Interviewer: The target is a cyclic nucleotide-binding domain-containing protein from Myxococcota.

Target sequence: METESLARSLAEQPLVAGMLDAHVEFLSGCAQNVRLSAGKFLFREGQRADNLYLIRSGKIALESHDGGRGTLVVETVGAGDALGWSTLFPPYRWGLDARVVEPALVFAIDGTCLRSKLDADHSFGYAFTRRLLNEVHSRLQRARLQTLDVYRAAP

Starting binder: QSLEERRAELDRLLARFLREFPDDEDAQEFFRSFFDFLRKAARENPDMTLEDIRFFARIALEAWRLRL

Designer: All structures and outcomes here are computed, with no experimental measurement behind them.

Interviewer: The first variant has leucine in place of the binder's Phe37, glutamine in place of Lys40 and arginine in place of Leu68. On the target, Phe37 touches Phe89, Tyr126 and Thr129, Lys40 touches His122, and Leu68 touches Trp85 and Leu140. Could this tighten the hold?

Designer: No, the predicted hold is far looser, with no reliable placement of the binder. Losing a ring and adding charge beside greasy surfaces could both hurt. The start remains the working design.

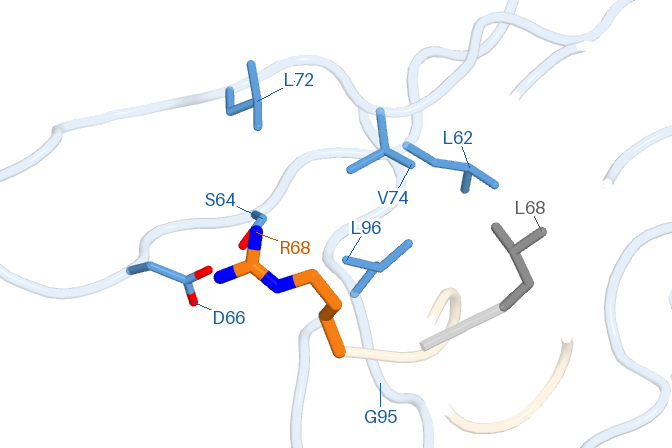
Arginine in place of Leu68, overlaid on the earlier pose near target Val74 and Leu96, with old side chains gray, new ones orange and target residues blue. Throughout, dashed lines are the polar contacts of just the one model drawn; some don't hold up in repeat predictions, and the text doesn't count them.

Interviewer: Take glutamate in place of Asp26, which salt-bridges target Arg93, and asparagine in place of Glu29, which lies against target Pro90 and Pro91. Is the association less stable?

Designer: Yes, it's predicted to be less stable. Glu26 keeps the bridge, but Asn29 only grazes Pro90, perhaps being too short to cover the prolines.

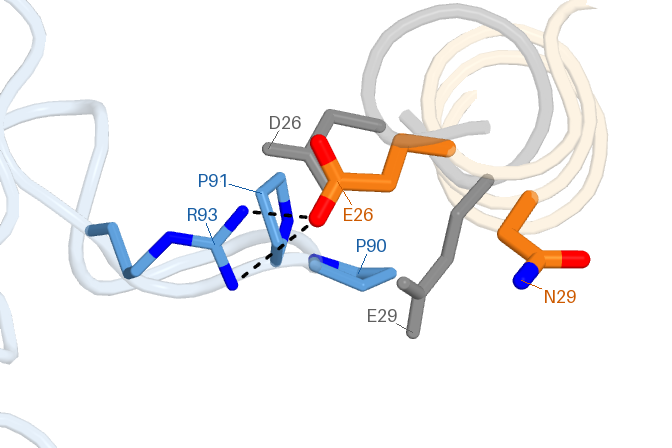
Glutamate in place of Asp26 and asparagine in place of Glu29, beside target Pro90, Pro91 and Arg93.

Interviewer: Predict engagement with isoleucine in place of both Ser33, against target Pro90, and Leu68, against target Leu140.

Designer: Probably much weaker. Ile33 adds target Phe89, but the binder's Phe37 loses it, and Ile68 leaves Leu140. Isoleucine's branching may fit poorly at either site.

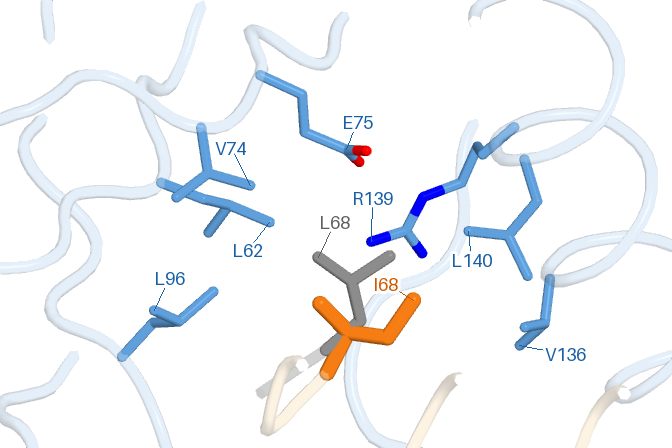
Isoleucine in place of Leu68, near target Leu96 and Leu140.

Interviewer: Does leucine in place of both Glu44 and Ala60 improve binding? Glu44 hydrogen-bonds to target His122, and Ala60 just brushes target Trp85.

Designer: No, predicted binding is worse. Leu60 now rests on Trp85, but Leu44 cannot make the hydrogen bond, which may outweigh that gain.

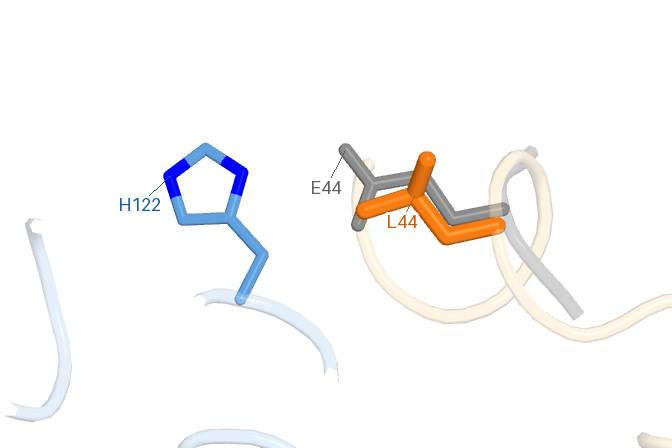
Leucine in place of Glu44, beside target His122.

Interviewer: How would lysine in place of Ala63 and proline in place of Arg67 change the interaction? Ala63 meets target Trp85, while Arg67 covers target Gly95 and Leu96 and salt-bridges target Glu45 and Asp66.

Designer: They'd weaken it greatly in the model. Lys63 still meets Trp85, while Pro67 loses the bridges and most of its packing. A crowded charge or a stiffened tail could be responsible.

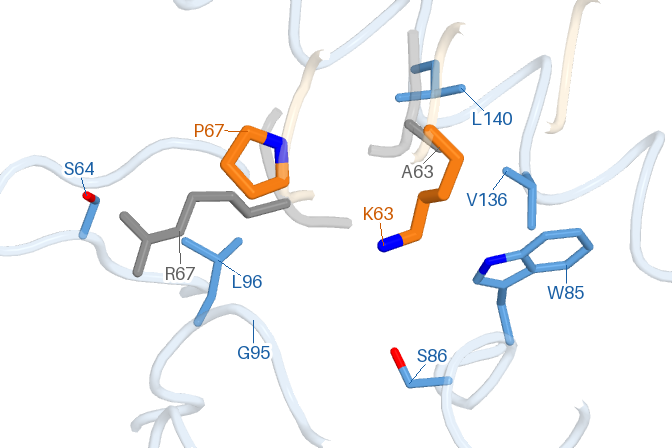
Proline in place of Arg67 and lysine in place of Ala63, near target Trp85, Gly95 and Leu96.

Interviewer: If I introduce lysine in place of both Phe34 and Phe37, does binding go down? Together they cover target Trp85, Phe89, Tyr126, Thr129 and Leu133.

Designer: Yes, predicted binding drops steeply, and no dependable pose emerges. This largely hydrophobic patch probably cannot accommodate buried charges.

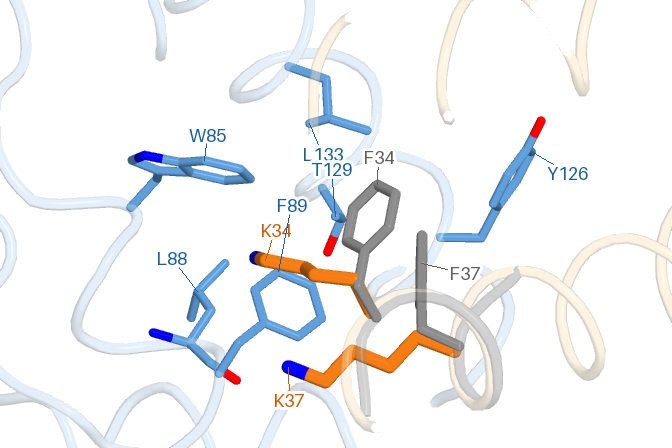
Lysine in place of Phe34 and Phe37, overlaid on the earlier pose near target Trp85, Phe89 and Leu133.

Interviewer: Could valine in place of Ile59 and phenylalanine in place of Leu68 tighten the hold? Ile59 touches target Leu133, Val136 and His137, and Leu68 sits on target Leu140.

Designer: Yes, the predicted hold is tighter, making this the working design. Val59 keeps Val136 and His137. Phe68 spans target Arg139 and Leu140, and its backbone bonds to target Ser86. The broader ring may fill that site better, though the swaps aren't separated.

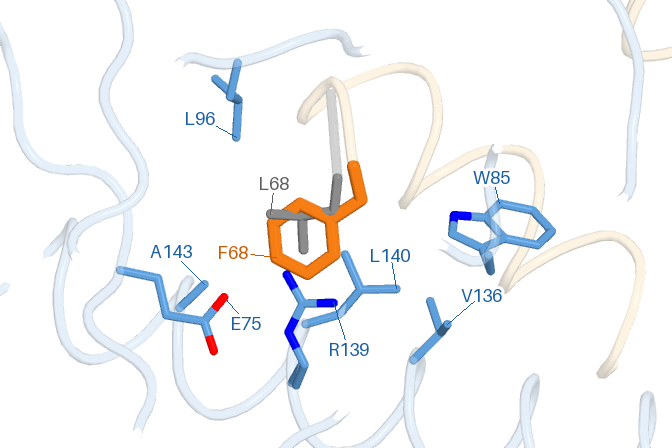
Phenylalanine in place of Leu68, near target Leu96, Arg139 and Leu140.

Interviewer: Does lysine in place of Phe34, with histidine in place of Phe55, destabilize the association? Phe34 covers target Trp85, Phe89 and Leu133, and Phe55 meets target His137.

Designer: Yes, the predicted association is far less stable, and the binder's position is uncertain. Both variants containing Lys34 behave this way, suggesting that charge doesn't suit the patch.

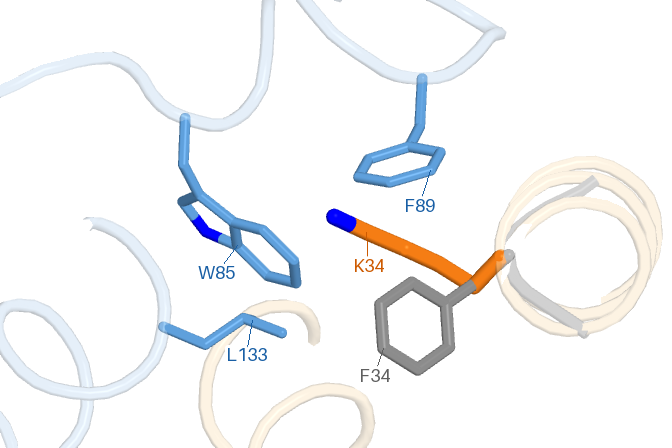
Lysine in place of Phe34, overlaid on the earlier pose by target Trp85, Phe89 and Leu133.

Interviewer: Predict engagement with lysine in place of Glu29, against target Pro90 and Pro91, and leucine in place of Ala60, which skims target Trp85.

Designer: Probably much weaker. Lys29 hardly reaches Pro90. Leu60 gains Trp85 while the binder's Phe34 loses it, so extra bulk may be displacing a useful contact.

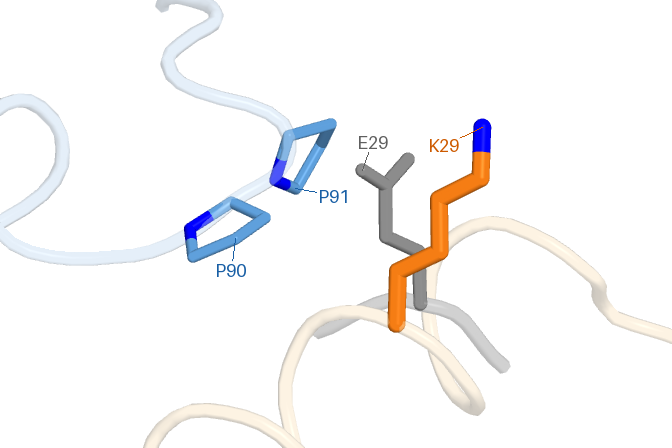
Lysine in place of Glu29, beside target Pro90 and Pro91.

Interviewer: Is binding better with glutamate in place of Asp26, tyrosine in place of Phe55 and alanine in place of Val59? Asp26 pairs with target Arg93, the others touch target His137, and Val59 also meets target Val136.

Designer: No, it's predicted to be far worse. The salt bridge survives and Tyr55 hydrogen-bonds to target Asn134, but Ala59 loses Val136, possibly leaving a cavity.

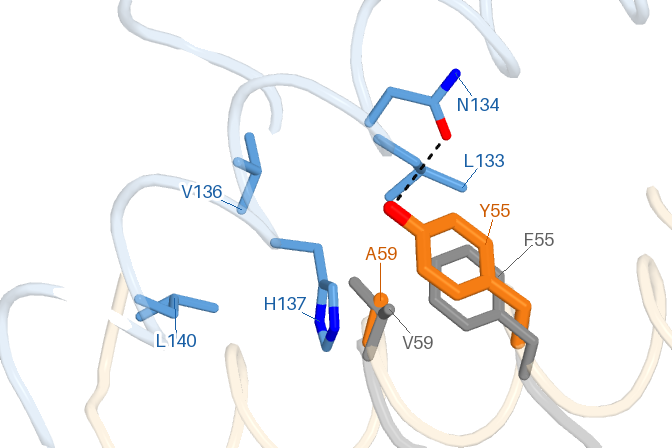
Alanine in place of Val59 and tyrosine in place of Phe55, near target Asn134, Val136 and His137.

Interviewer: How would serine in place of Phe37, isoleucine in place of Asn45 and phenylalanine in place of Ala63 change things? On the target, Phe37 touches Phe89 and Thr129, Asn45 touches Tyr126, and Ala63 touches Trp85.

Designer: They'd sharply weaken the modelled interaction, leaving no trustworthy pose. Serine may leave a hole, and a ring at 63 may not fit.

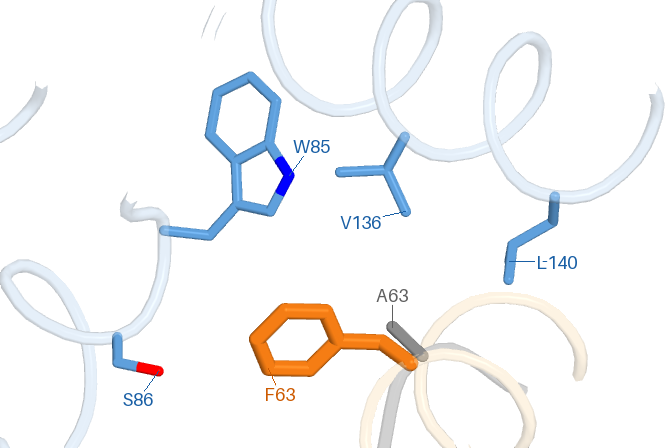
Phenylalanine in place of Ala63, near target Trp85 and Val136.

Interviewer: If I introduce serine in place of Gln1, which has no lasting target contact, and phenylalanine in place of Met48, against target Tyr126, does binding drop?

Designer: No, predicted binding rises, and this becomes the working design. Ser1 also makes no lasting contact, while Phe48 stays on Tyr126. Packing between the rings is a plausible but unproven explanation.

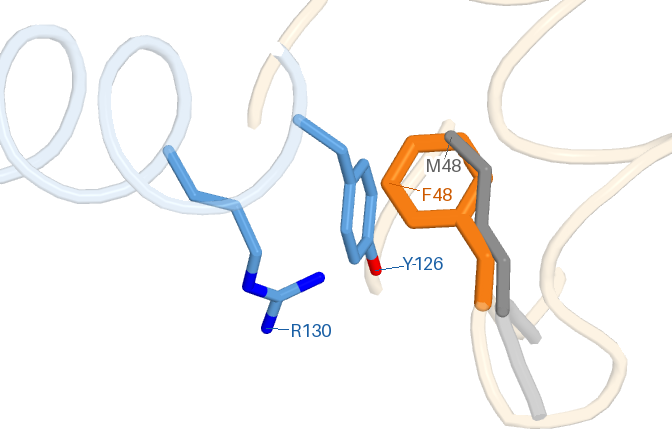
Phenylalanine in place of Met48, near target Tyr126 and Arg130.

Interviewer: Could aspartate in place of Glu44, bonded to target His122, and glutamate in place of Asp52, paired with target Arg130, tighten the hold?

Designer: No, the predicted hold is looser. Glu52 keeps its salt bridge, but Asp44 scarcely reaches His122, and the binder's Lys40 loses it too. Reach seems to matter here.

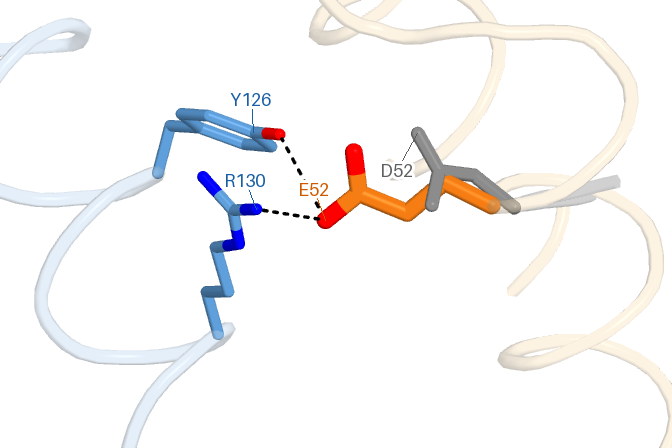
Glutamate in place of Asp52, near target Tyr126 and Arg130.

Interviewer: Is the association less stable with tyrosine in place of Phe34 and glutamate in place of Asp52? Their target partners include Trp85 and Arg130, respectively.

Designer: Yes, far less stable in the prediction. The bridge to Arg130 persists, but Tyr34 loses Trp85. Its hydroxyl may suit this greasy patch poorly, although Glu52 could contribute.

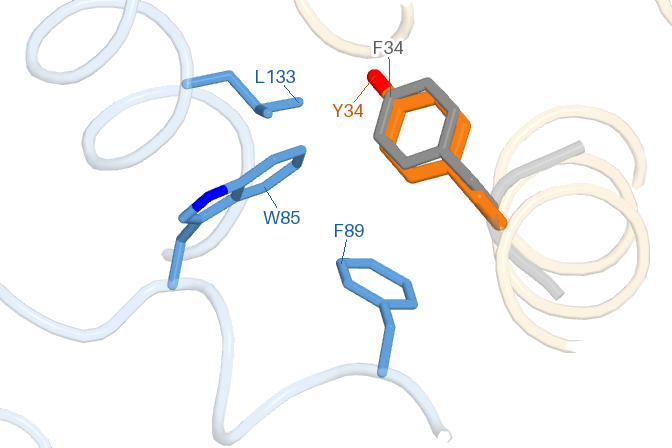
Tyrosine in place of Phe34, near target Trp85, Phe89 and Leu133.

Interviewer: Predict engagement with leucine in place of Phe56, against target Arg130 and Leu133, and tyrosine in place of Arg58, which has no consistent target partner.

Designer: Probably weaker. Tyr58 finds no partner either, and Leu56 keeps only Leu133, suggesting that the ring's breadth is useful.

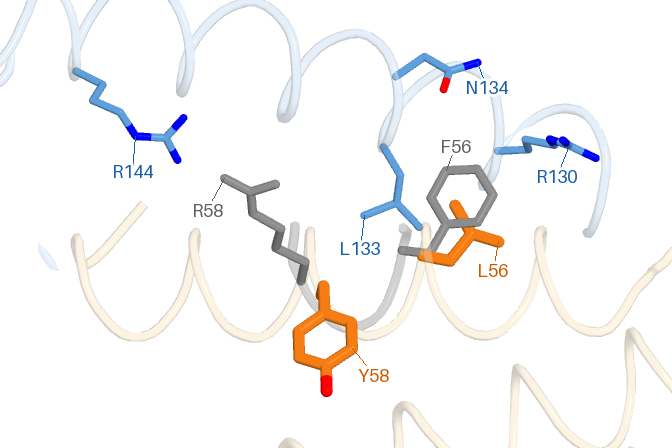
Leucine in place of Phe56 and tyrosine in place of Arg58, near target Arg130, Leu133 and Arg144.

Interviewer: Does binding improve with glutamate in place of Phe37, threonine in place of Lys40 and phenylalanine in place of Arg67? On the target, Phe37 touches Phe89 and Thr129, Lys40 bonds to His122, and Arg67 meets Glu45, Gly95 and Leu96.

Designer: No, predicted binding is much worse, with no credible pose. An acid against Phe89 is a likely culprit, though the other swaps could matter.

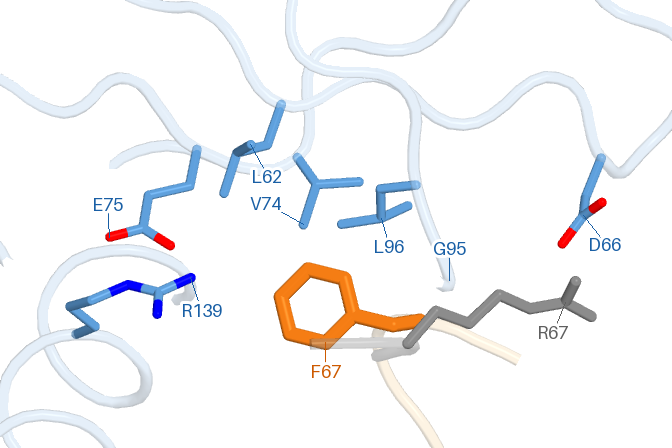
Phenylalanine in place of Arg67, overlaid on the earlier pose near target Gly95 and Leu96.

Interviewer: How would tyrosine in place of Phe37, leucine in place of Ala41 and glycine in place of Arg67 change the interaction? Phe37 and Arg67 have those same partners, and Ala41 touches target Tyr126.

Designer: They'd strengthen it in the model, giving a new working design. Tyr37 keeps target Phe89, adds His122 and hydrogen-bonds to the backbone of target Leu118. Leu41 spreads across target His122, Gly125 and Tyr126. These gains may outweigh the salt bridge lost with Gly67, but no swap earns the credit alone.

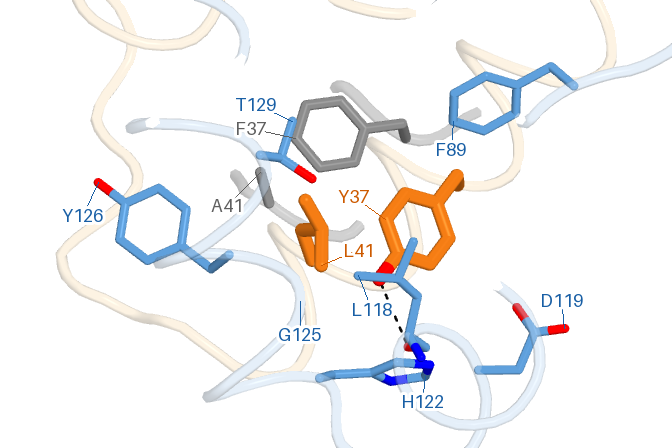
Tyrosine in place of Phe37 and leucine in place of Ala41, near target Phe89, Leu118, His122 and Tyr126.

Interviewer: If I introduce valine in place of Leu41 and tyrosine in place of Phe56, does binding drop? Leu41 has those contacts, and Phe56 now covers target Tyr126, Thr129, Arg130 and Leu133.

Designer: Yes, predicted binding falls heavily. Val41 keeps only Tyr126. Tyr56 bonds to target Asn134 but retains only Leu133 of its old partners, and the binder's Tyr37 loses target Leu118. The new bond apparently cannot repay the lost packing.

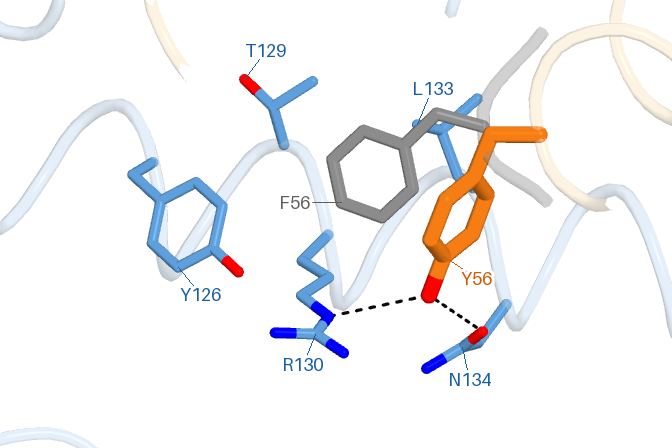
Tyrosine in place of Phe56, near target Arg130, Leu133 and Asn134.

Interviewer: Which design comes out best overall?

Designer: The working design carrying Ser1, Tyr37, Leu41, Phe48, Val59, Gly67 and Phe68, which is predicted to bind far better than the start.

Final sequence: SSLEERRAELDRLLARFLREFPDDEDAQEFFRSFFDYLRKLARENPDFTLEDIRFFARVALEAWRLGF

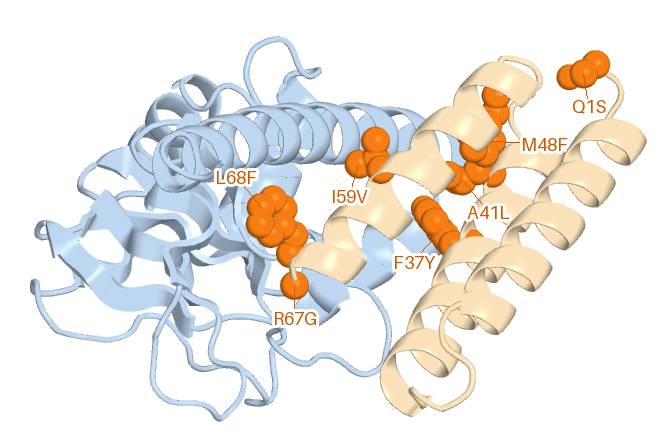
The final complex, with the target pale blue, the binder pale orange and side chains that differ from the start as orange spheres.

Interviewer: What does this target want from a binder?

Designer: The predictions favor an aromatic core: binder Phe30 and Phe34 on target Trp85 and Phe89, Tyr37 reaching target Leu118, and Phe56 along the target helix around Leu133. They also favor binder Leu41 and Phe48 against target Tyr126, Val59 against target Val136, and Phe68 by target Arg139 and Leu140.

Around that core, they favor keeping binder Asp26 and Asp52 paired with target Arg93 and Arg130, Glu29 over the target prolines, and Glu44 bonded to target His122.

Most swaps come in groups, so the cautions are tentative. On the binder, the predictions disfavor charge at 34, 37 or 68, losing the ring at 37, tyrosine at 34 or 56, too little bulk at 41 or 59, and anything bulky in place of Ala60 or Ala63.